Nanobody design against a DUF4351 domain-containing protein from Poribacteria bacterium

Target: MANQQGIHQGAKESTIEGILEALELRFRPNPMPDLKPILAGIDDLQRLKQLRRAAMQAETLEEFTSTLSDESL

Starting nanobody, numbered sequentially along the chain: QVQLVESGGGLVQAGGSLRLSCAASGSISSILVEGWYRQAPGKERELVAAINGRSGSTYYADSVKGRFTISRDNAKNTVYLQMNSLKPEDTAVYYCAAFLLPEFAWYWGQGTQVTVSS

Modelled complex:
Amino acid sequence: MANQQGIHQGAKESTIEGILEALELRFRPNPMPDLKPILAGIDDLQRLKQLRRAAMQAETLEEFTSTLSDESL
Amino acid sequence: QVQLVESGGGLVQAGGSLRLSCAASGSISSILVEGWYRQAPGKERELVAAINGRSGSTYYADSVKGRFTISRDNAKNTVYLQMNSLKPEDTAVYYCAAFLLPEFAWYWGQGTQVTVSS
Repeated sequence: MANQQGIHQGAKESTIEGILEALELRFRPNPMPDLKPILAGIDDLQRLKQLRRAAMQAETLEEFTSTLSDESL
Repeated sequence: QVQLVESGGGLVQAGGSLRLSCAASGSISSILVEGWYRQAPGKERELVAAINGRSGSTYYADSVKGRFTISRDNAKNTVYLQMNSLKPEDTAVYYCAAFLLPEFAWYWGQGTQVTVSS
């Protein structure tokens, strides 16, 4: 039987990497801050998926950061 | 701009405890996450613990889980790192850090030395 904690953790890690990749490719922050401490503290997978969607869809970095601050981590 | 002032570092025997404090001032309403990083000689700076002061969510590096506790006193705008069961490998300069929006950046204190002797 698969370990549900390990499956959830793997999904979180994959989602976080997707957020980081989208931000780097689309906005190329200079420099890119270390976001792992912020994103790794989010246990809610649905919130992380919302942030990944925002990273892929936001028109500006400011729009993404507004989403990041909303609903509070 | 935010100012972060660390205190509480020092020399301690292995197995001992220290409590670090970080008082924040200035643009504190812009802080999303506060935390502690550390840097040992010859190593890269690494995250130790972080806290979102609004949600209370916390994060710990695996190497410190169960030994270190991060907490925040919202009235004093101060973050604490309680460090128990200290080991020589915990020896490092510890930096208070805050991630600010909309700046999208980390800001750092000057660091406080923690030395754990065997």

Nothing here is measured in a lab: every structure and every outcome is a computed prediction.

1. Q: Binder S57, in CDR2, only grazes target G41 and L73. What happens with a swap of S to R at position 57? A: Predicted binding is essentially unchanged. R57 rests against G41, but the closer contact brings no clear gain, and the starting design stays.

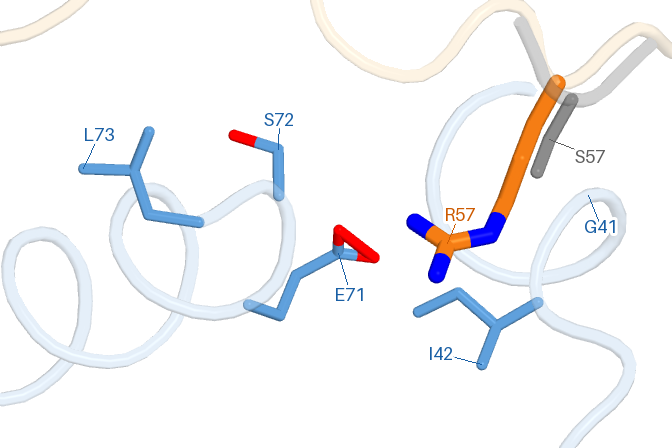
S to R at position 57 near target G41 and L73, with the old side chain gray, the new one orange and target residues blue. These views use one predicted model apiece and draw its polar contacts as dashes; a bond that most other predictions lack is treated as absent in the text.

2. Q: Also in CDR2, binder N52 lies against target L73. How does N to L at position 52 fare? A: It is strongly disfavored by the calculation and is dropped. The mutant has no reliable docked position. Leucine might seem a natural partner for another leucine, so the original contact does not explain the result.

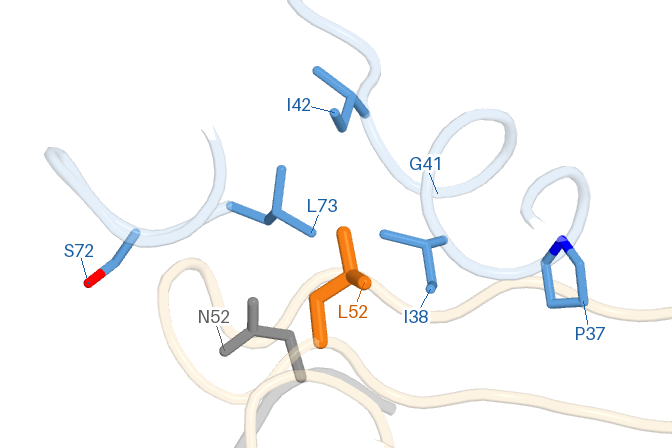
N to L at position 52, overlaid on the earlier pose near target I38, G41 and L73.

3. Q: Binder V33, in CDR1, contacts I38 on a target helix. What does V to T at position 33 do? A: Predicted binding is improved, and this mutant becomes the best design so far. T33 still meets I38. Binder L32 now reaches I38 too, and binder A50 meets target P37, while binder W106 loses I38. Threonine keeps valine's size and branching but adds a hydroxyl, so the gain may come from a subtle resettling of its neighbors.

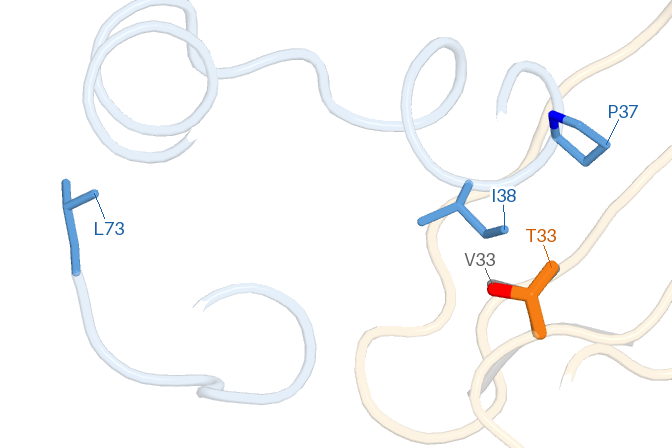
V to T at position 33, with target P37, I38 and L73.

4. Q: Binder F104, in CDR3, nestles among target P29, P33, L35, L61 and T65. What follows from F to G at position 104? A: The swap is predicted to be severely damaging and is not kept. No dependable complex emerges. Glycine has no side chain, so it probably leaves this largely hydrophobic pocket empty, and it may also loosen the loop.

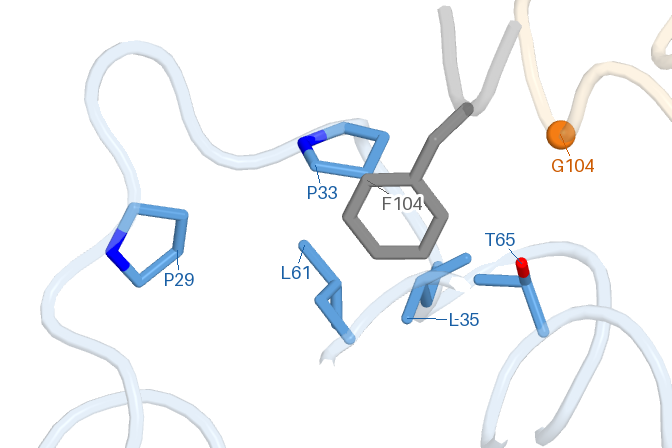
F to G at position 104, with target P29, P33, L35, L61 and T65.

5. Q: In the best design so far, binder N52 has no consistent target contact, S57 brushes target G41, and F104 occupies its pocket. What comes of combining N to R at position 52, S to N at position 57 and F to L at position 104? A: Predicted binding is greatly reduced, and all three are discarded. The docking becomes uncertain. Losing the aromatic ring is a plausible cause, but the swaps cannot be judged separately.

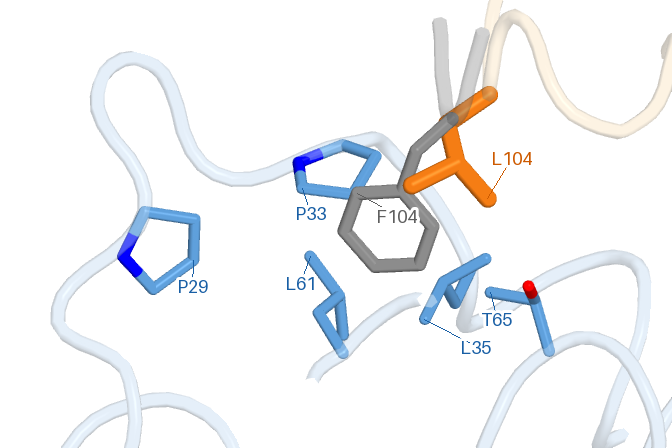
F to L at position 104, with target P29, P33, L35, L61 and T65.

6. Q: Binder Y59, in CDR2, sits against target A40. How does Y to V at position 59 compare? A: It is favored by the calculation and joins T33 in the best design so far. V59 keeps the A40 contact, although binder A50 eases off target P37 and binder R54 loses its hydrogen bond to the backbone of target S69. A compact nonpolar group may suit the small alanine, but the contacts alone do not account for the gain.

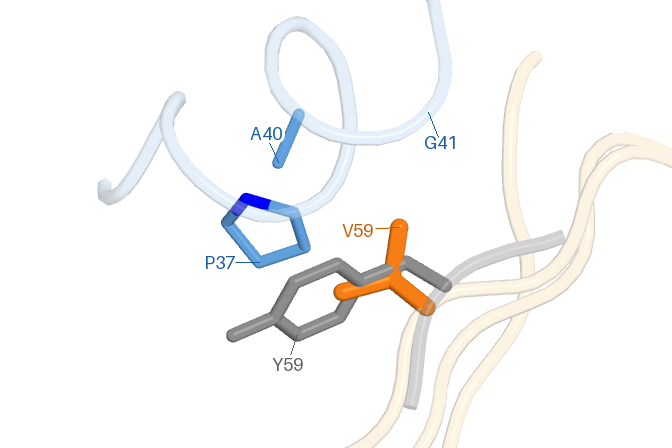
Y to V at position 59, with target P37, A40 and G41.

7. Q: Binder F99, in CDR3, presses on target P33, L35 and I38. What is the effect of F to Y at position 99? A: The calculation strongly disfavors it, so F99 stays. The mutant cannot be placed on the target with confidence. Tyrosine adds only a hydroxyl, which suggests that this nonpolar site lacks either room or a hydrogen-bond partner for it.

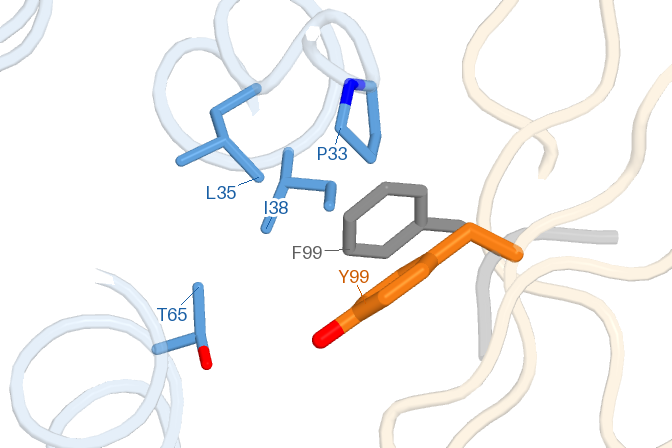
F to Y at position 99, with target P33, L35, I38 and T65.

8. Q: Binder L101, in CDR3, lies along a target helix at T65, L68 and S69. What happens with L to V at position 101? A: Predicted binding is reduced, and leucine is retained. V101 holds on to T65 and S69 but loses L68. The shorter side chain probably cannot reach the most hydrophobic of the three partners.

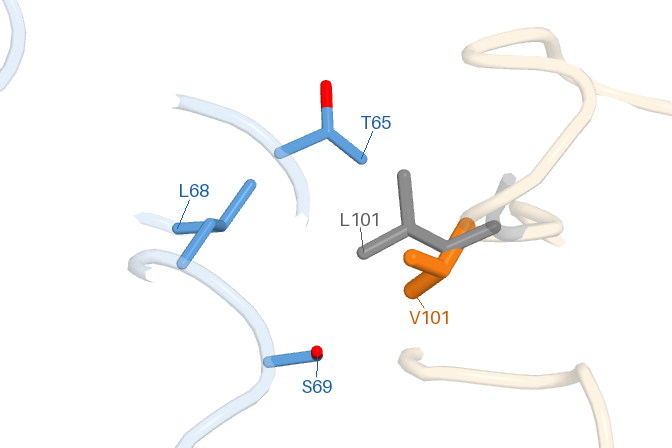
L to V at position 101, with target T65, L68 and S69.

9. Q: Binder L32, in CDR1, contacts target L68, T33 contacts target I38, and F104 sits in its pocket. How does a mutant fare with L to N at position 32, T to D at position 33 and F to N at position 104? A: The combination is predicted to be highly damaging and is set aside. It yields no trustworthy pose. All three swaps put more polar groups against hydrophobic surface, where shedding water is likely to be costly, though their separate effects are unknown.

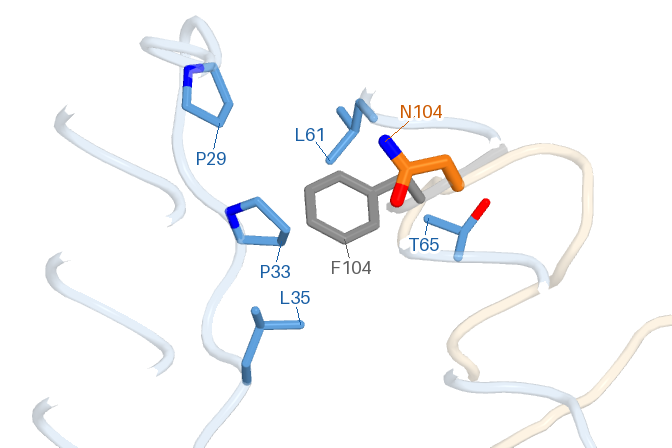
F to N at position 104, overlaid on the earlier pose with target P29, P33, L35, L61 and T65.

10. Q: Binder L32 meets target L68, A50 in CDR2 skims target P37, and F99 covers target P33, L35 and I38. What results from L to D at position 32, A to P at position 50 and F to A at position 99? A: Predicted binding is sharply reduced, and none is adopted. The binding arrangement is left unresolved. A charge beside L68, a proline distorting the backbone and the loss of a large ring could each contribute.

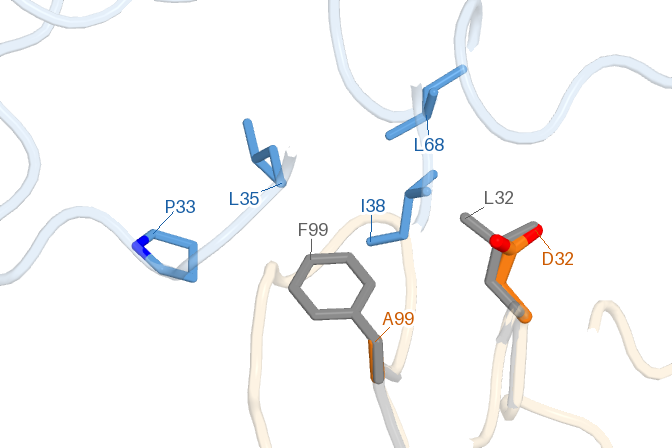
F to A at position 99 and L to D at position 32, overlaid on the earlier pose with target P33, L35, I38 and L68.

11. Q: Binder T33 rests on target I38. What does T to Y at position 33 do? A: This mutant is heavily disfavored by the calculation, and T33 remains. Y33 still touches I38, but binder V59, L101 and W106 lose target A40, S69 and P37, respectively. Both valine and threonine fit here, so the bulky ring probably pushes the binder out of position.

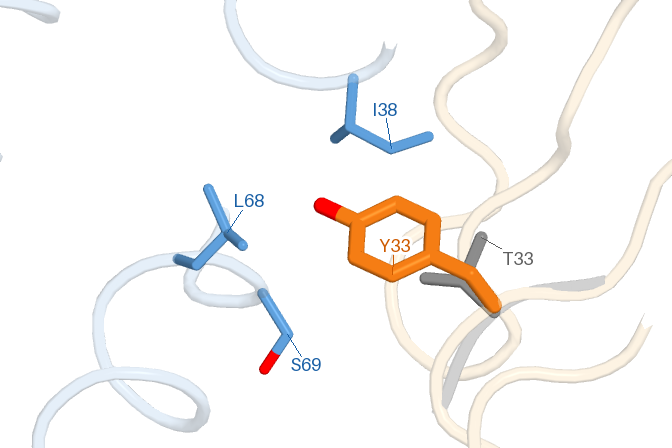
T to Y at position 33, with the old binder overlaid on the new pose near target I38, L68 and S69.

12. Q: Binder F104 spans target loop residues P29 and P33 and helix residues L35, L61 and T65. How does F to M at position 104 fare? A: Predicted binding is reduced, so the swap is not carried forward. M104 keeps the helix contacts but loses both prolines. Methionine is hydrophobic and flexible, yet it seems to lack the broad, flat surface needed to cover the whole pocket.

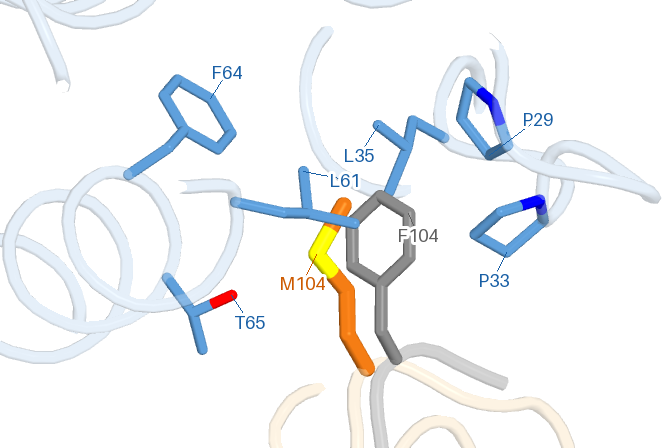
F to M at position 104, with target P29, P33, L35, L61 and T65.

13. Q: Starting again from binder F104 and the same five target partners, what follows from F to I at position 104? A: It is predicted to be very damaging, and phenylalanine stays. I104 contacts target P33, L61, E62 and T65, but not P29 or L35. Binder F99 loses target P33 and L101 loses target S69, while W106 gains packing against target D34. The short, branched side chain appears to shift CDR3, suggesting that shape matters here as well as hydrophobicity.

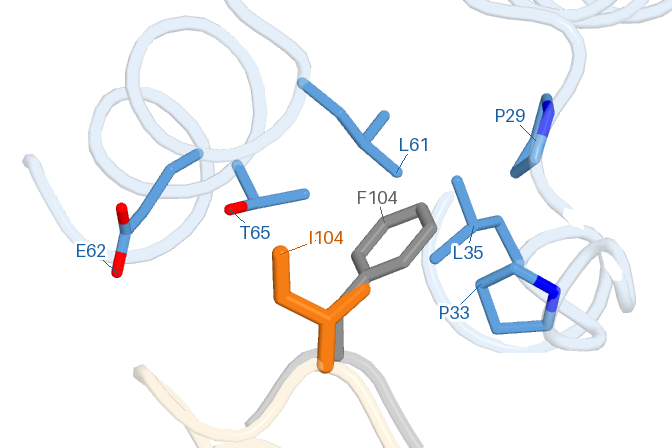
F to I at position 104, with target P29, P33, L35, L61, E62 and T65.

14. Q: Binder L32 touches target L68, T33 touches target I38, and L101 touches target T65, L68 and S69. What happens with L to M at position 32, T to V at position 33 and L to Q at position 101? A: The calculation strongly disfavors the set, which is dropped. No convincing docked structure forms. Valine supported an interface in the starting design, so suspicion falls more on the other swaps, especially a polar glutamine facing L68, but neither is tested alone.

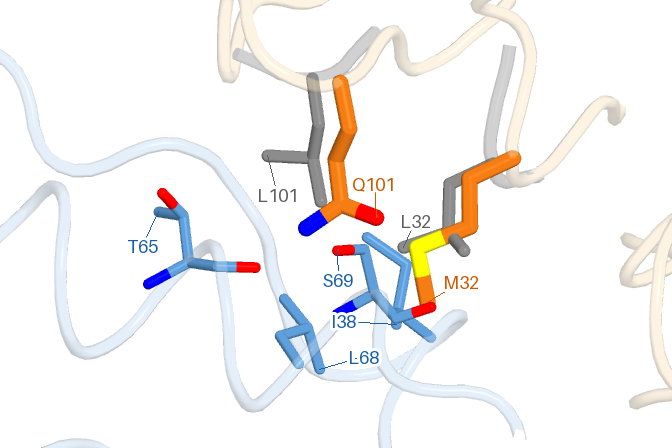
L to Q at position 101 and L to M at position 32, overlaid on the earlier pose with target I38, T65, L68 and S69.

15. Q: Binder L32 contacts target L68, A50 lightly touches target P37, and A105 in CDR3 has no consistent partner. What comes of L to Y at position 32, A to I at position 50 and A to R at position 105? A: The combination is predicted to be advantageous, and all three enter the best design so far. Y32 lies against target I38, L68 and S69 and hydrogen-bonds to E71. I50 covers target P37 and I38, R105 just brushes target P33, and binder W106 loses P37. Fuller hydrophobic coverage and the new hydrogen bond may explain the gain, but no single swap can be credited.

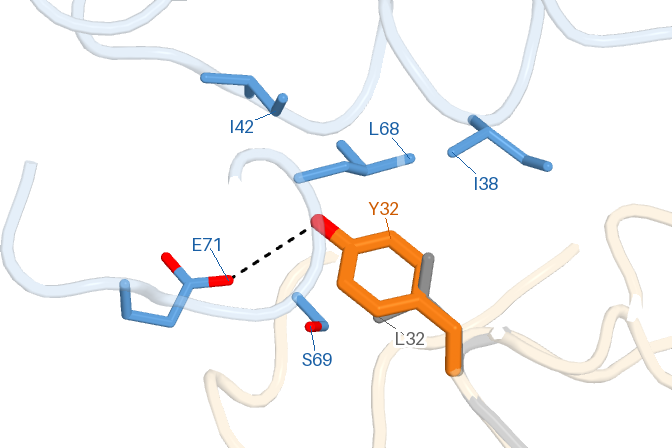
L to Y at position 32, with target I38, L68, S69 and E71.

16. Q: Binder S57 now hydrogen-bonds to the backbone of target G41. What does S to R at position 57 do in this setting? A: It is predicted to be tolerated, with no clear change, and S57 stays. R57 lies against target D43 and forms a salt bridge with it. That pairing may merely offset the lost hydrogen bond, since charge pairs exposed to water often add little.

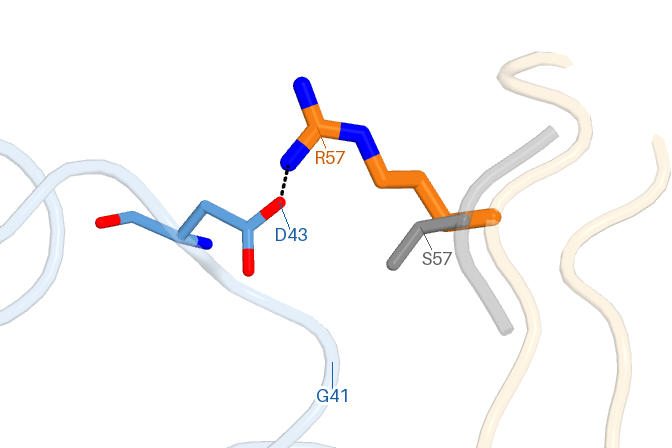
S to R at position 57, with target G41 and D43.

17. Q: Binder L101 still contacts target T65, L68 and S69. How does L to V at position 101 fare with Y32, I50 and R105 present? A: Predicted binding is greatly reduced, and L101 is kept. V101 loses all three partners and only grazes target I38. As in mutant 8, valine seems too short, though why the penalty is larger here is unclear.

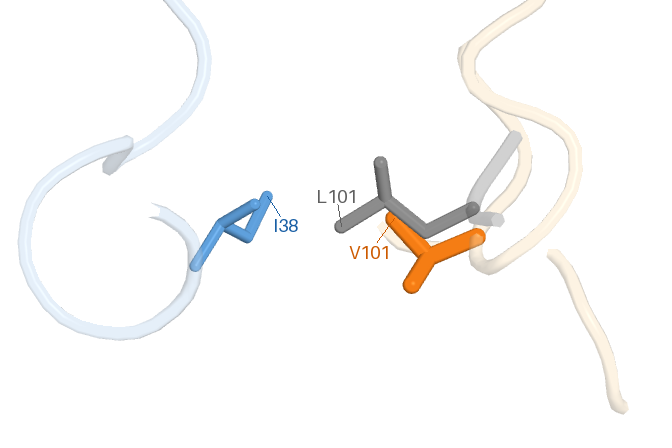
L to V at position 101, with the old binder overlaid on the new pose near target I38.

18. Q: Binder V59 rests against target A40. What is the effect of V to D at position 59? A: The swap is strongly disfavored by the calculation and is not adopted. D59 makes only glancing contact with target A40 and G41. Tyrosine and valine both offer nonpolar surface, whereas aspartate probably prefers water to a patch with no positive partner.

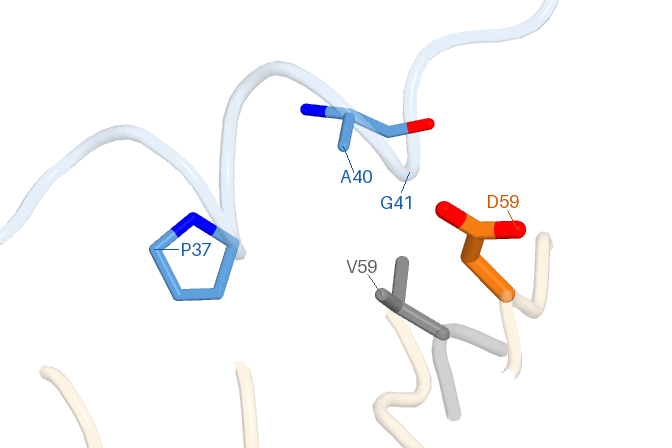
V to D at position 59, with target P37, A40 and G41.

The best design overall is mutant 15, which carries Y32, T33, I50, V59 and R105. Its modelled interface is confident, and its predicted binding is much improved over the start.

Final sequence: QVQLVESGGGLVQAGGSLRLSCAASGSISSIYTEGWYRQAPGKERELVAIINGRSGSTVYADSVKGRFTISRDNAKNTVYLQMNSLKPEDTAVYYCAAFLLPEFRWYWGQGTQVTVSS

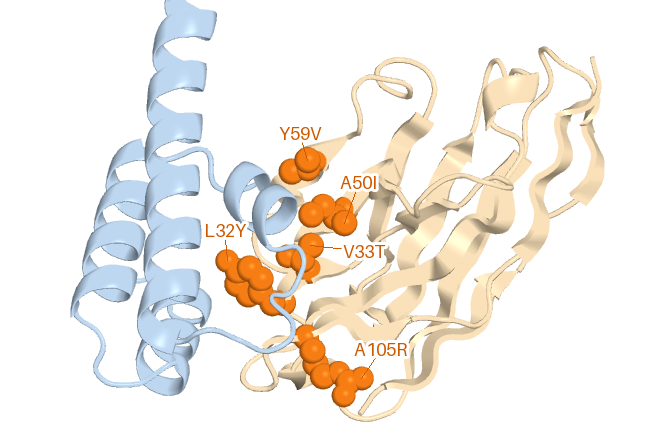
The whole final complex, with the target pale blue, the binder pale orange and side chains that differ from the start as orange spheres.

For this target, the predictions favor a closely fitted, mostly hydrophobic surface centered on CDR3. They prefer phenylalanine at binder position 104 for the pocket of target P29, P33, L35, L61 and T65, phenylalanine at 99 against target P33, L35 and I38, and leucine at 101 to reach target L68. Binder W106 and framework Y37 hydrogen-bond to target D34, and framework L47 covers target P37, though none of these three is varied.

Around that core, the calculation favors a small threonine at binder position 33 against target I38 and a compact valine at 59 against target A40. Tyrosine at 32 and isoleucine at 50 extend the coverage of I38, and are favored as a set with arginine at 105. Position 57 accepts serine or arginine. The predictions argue against smaller or nonaromatic side chains at 104, a hydroxyl at 99, a shorter side chain at 101, a bulky ring at 33, leucine at 52 and a negative charge at 59.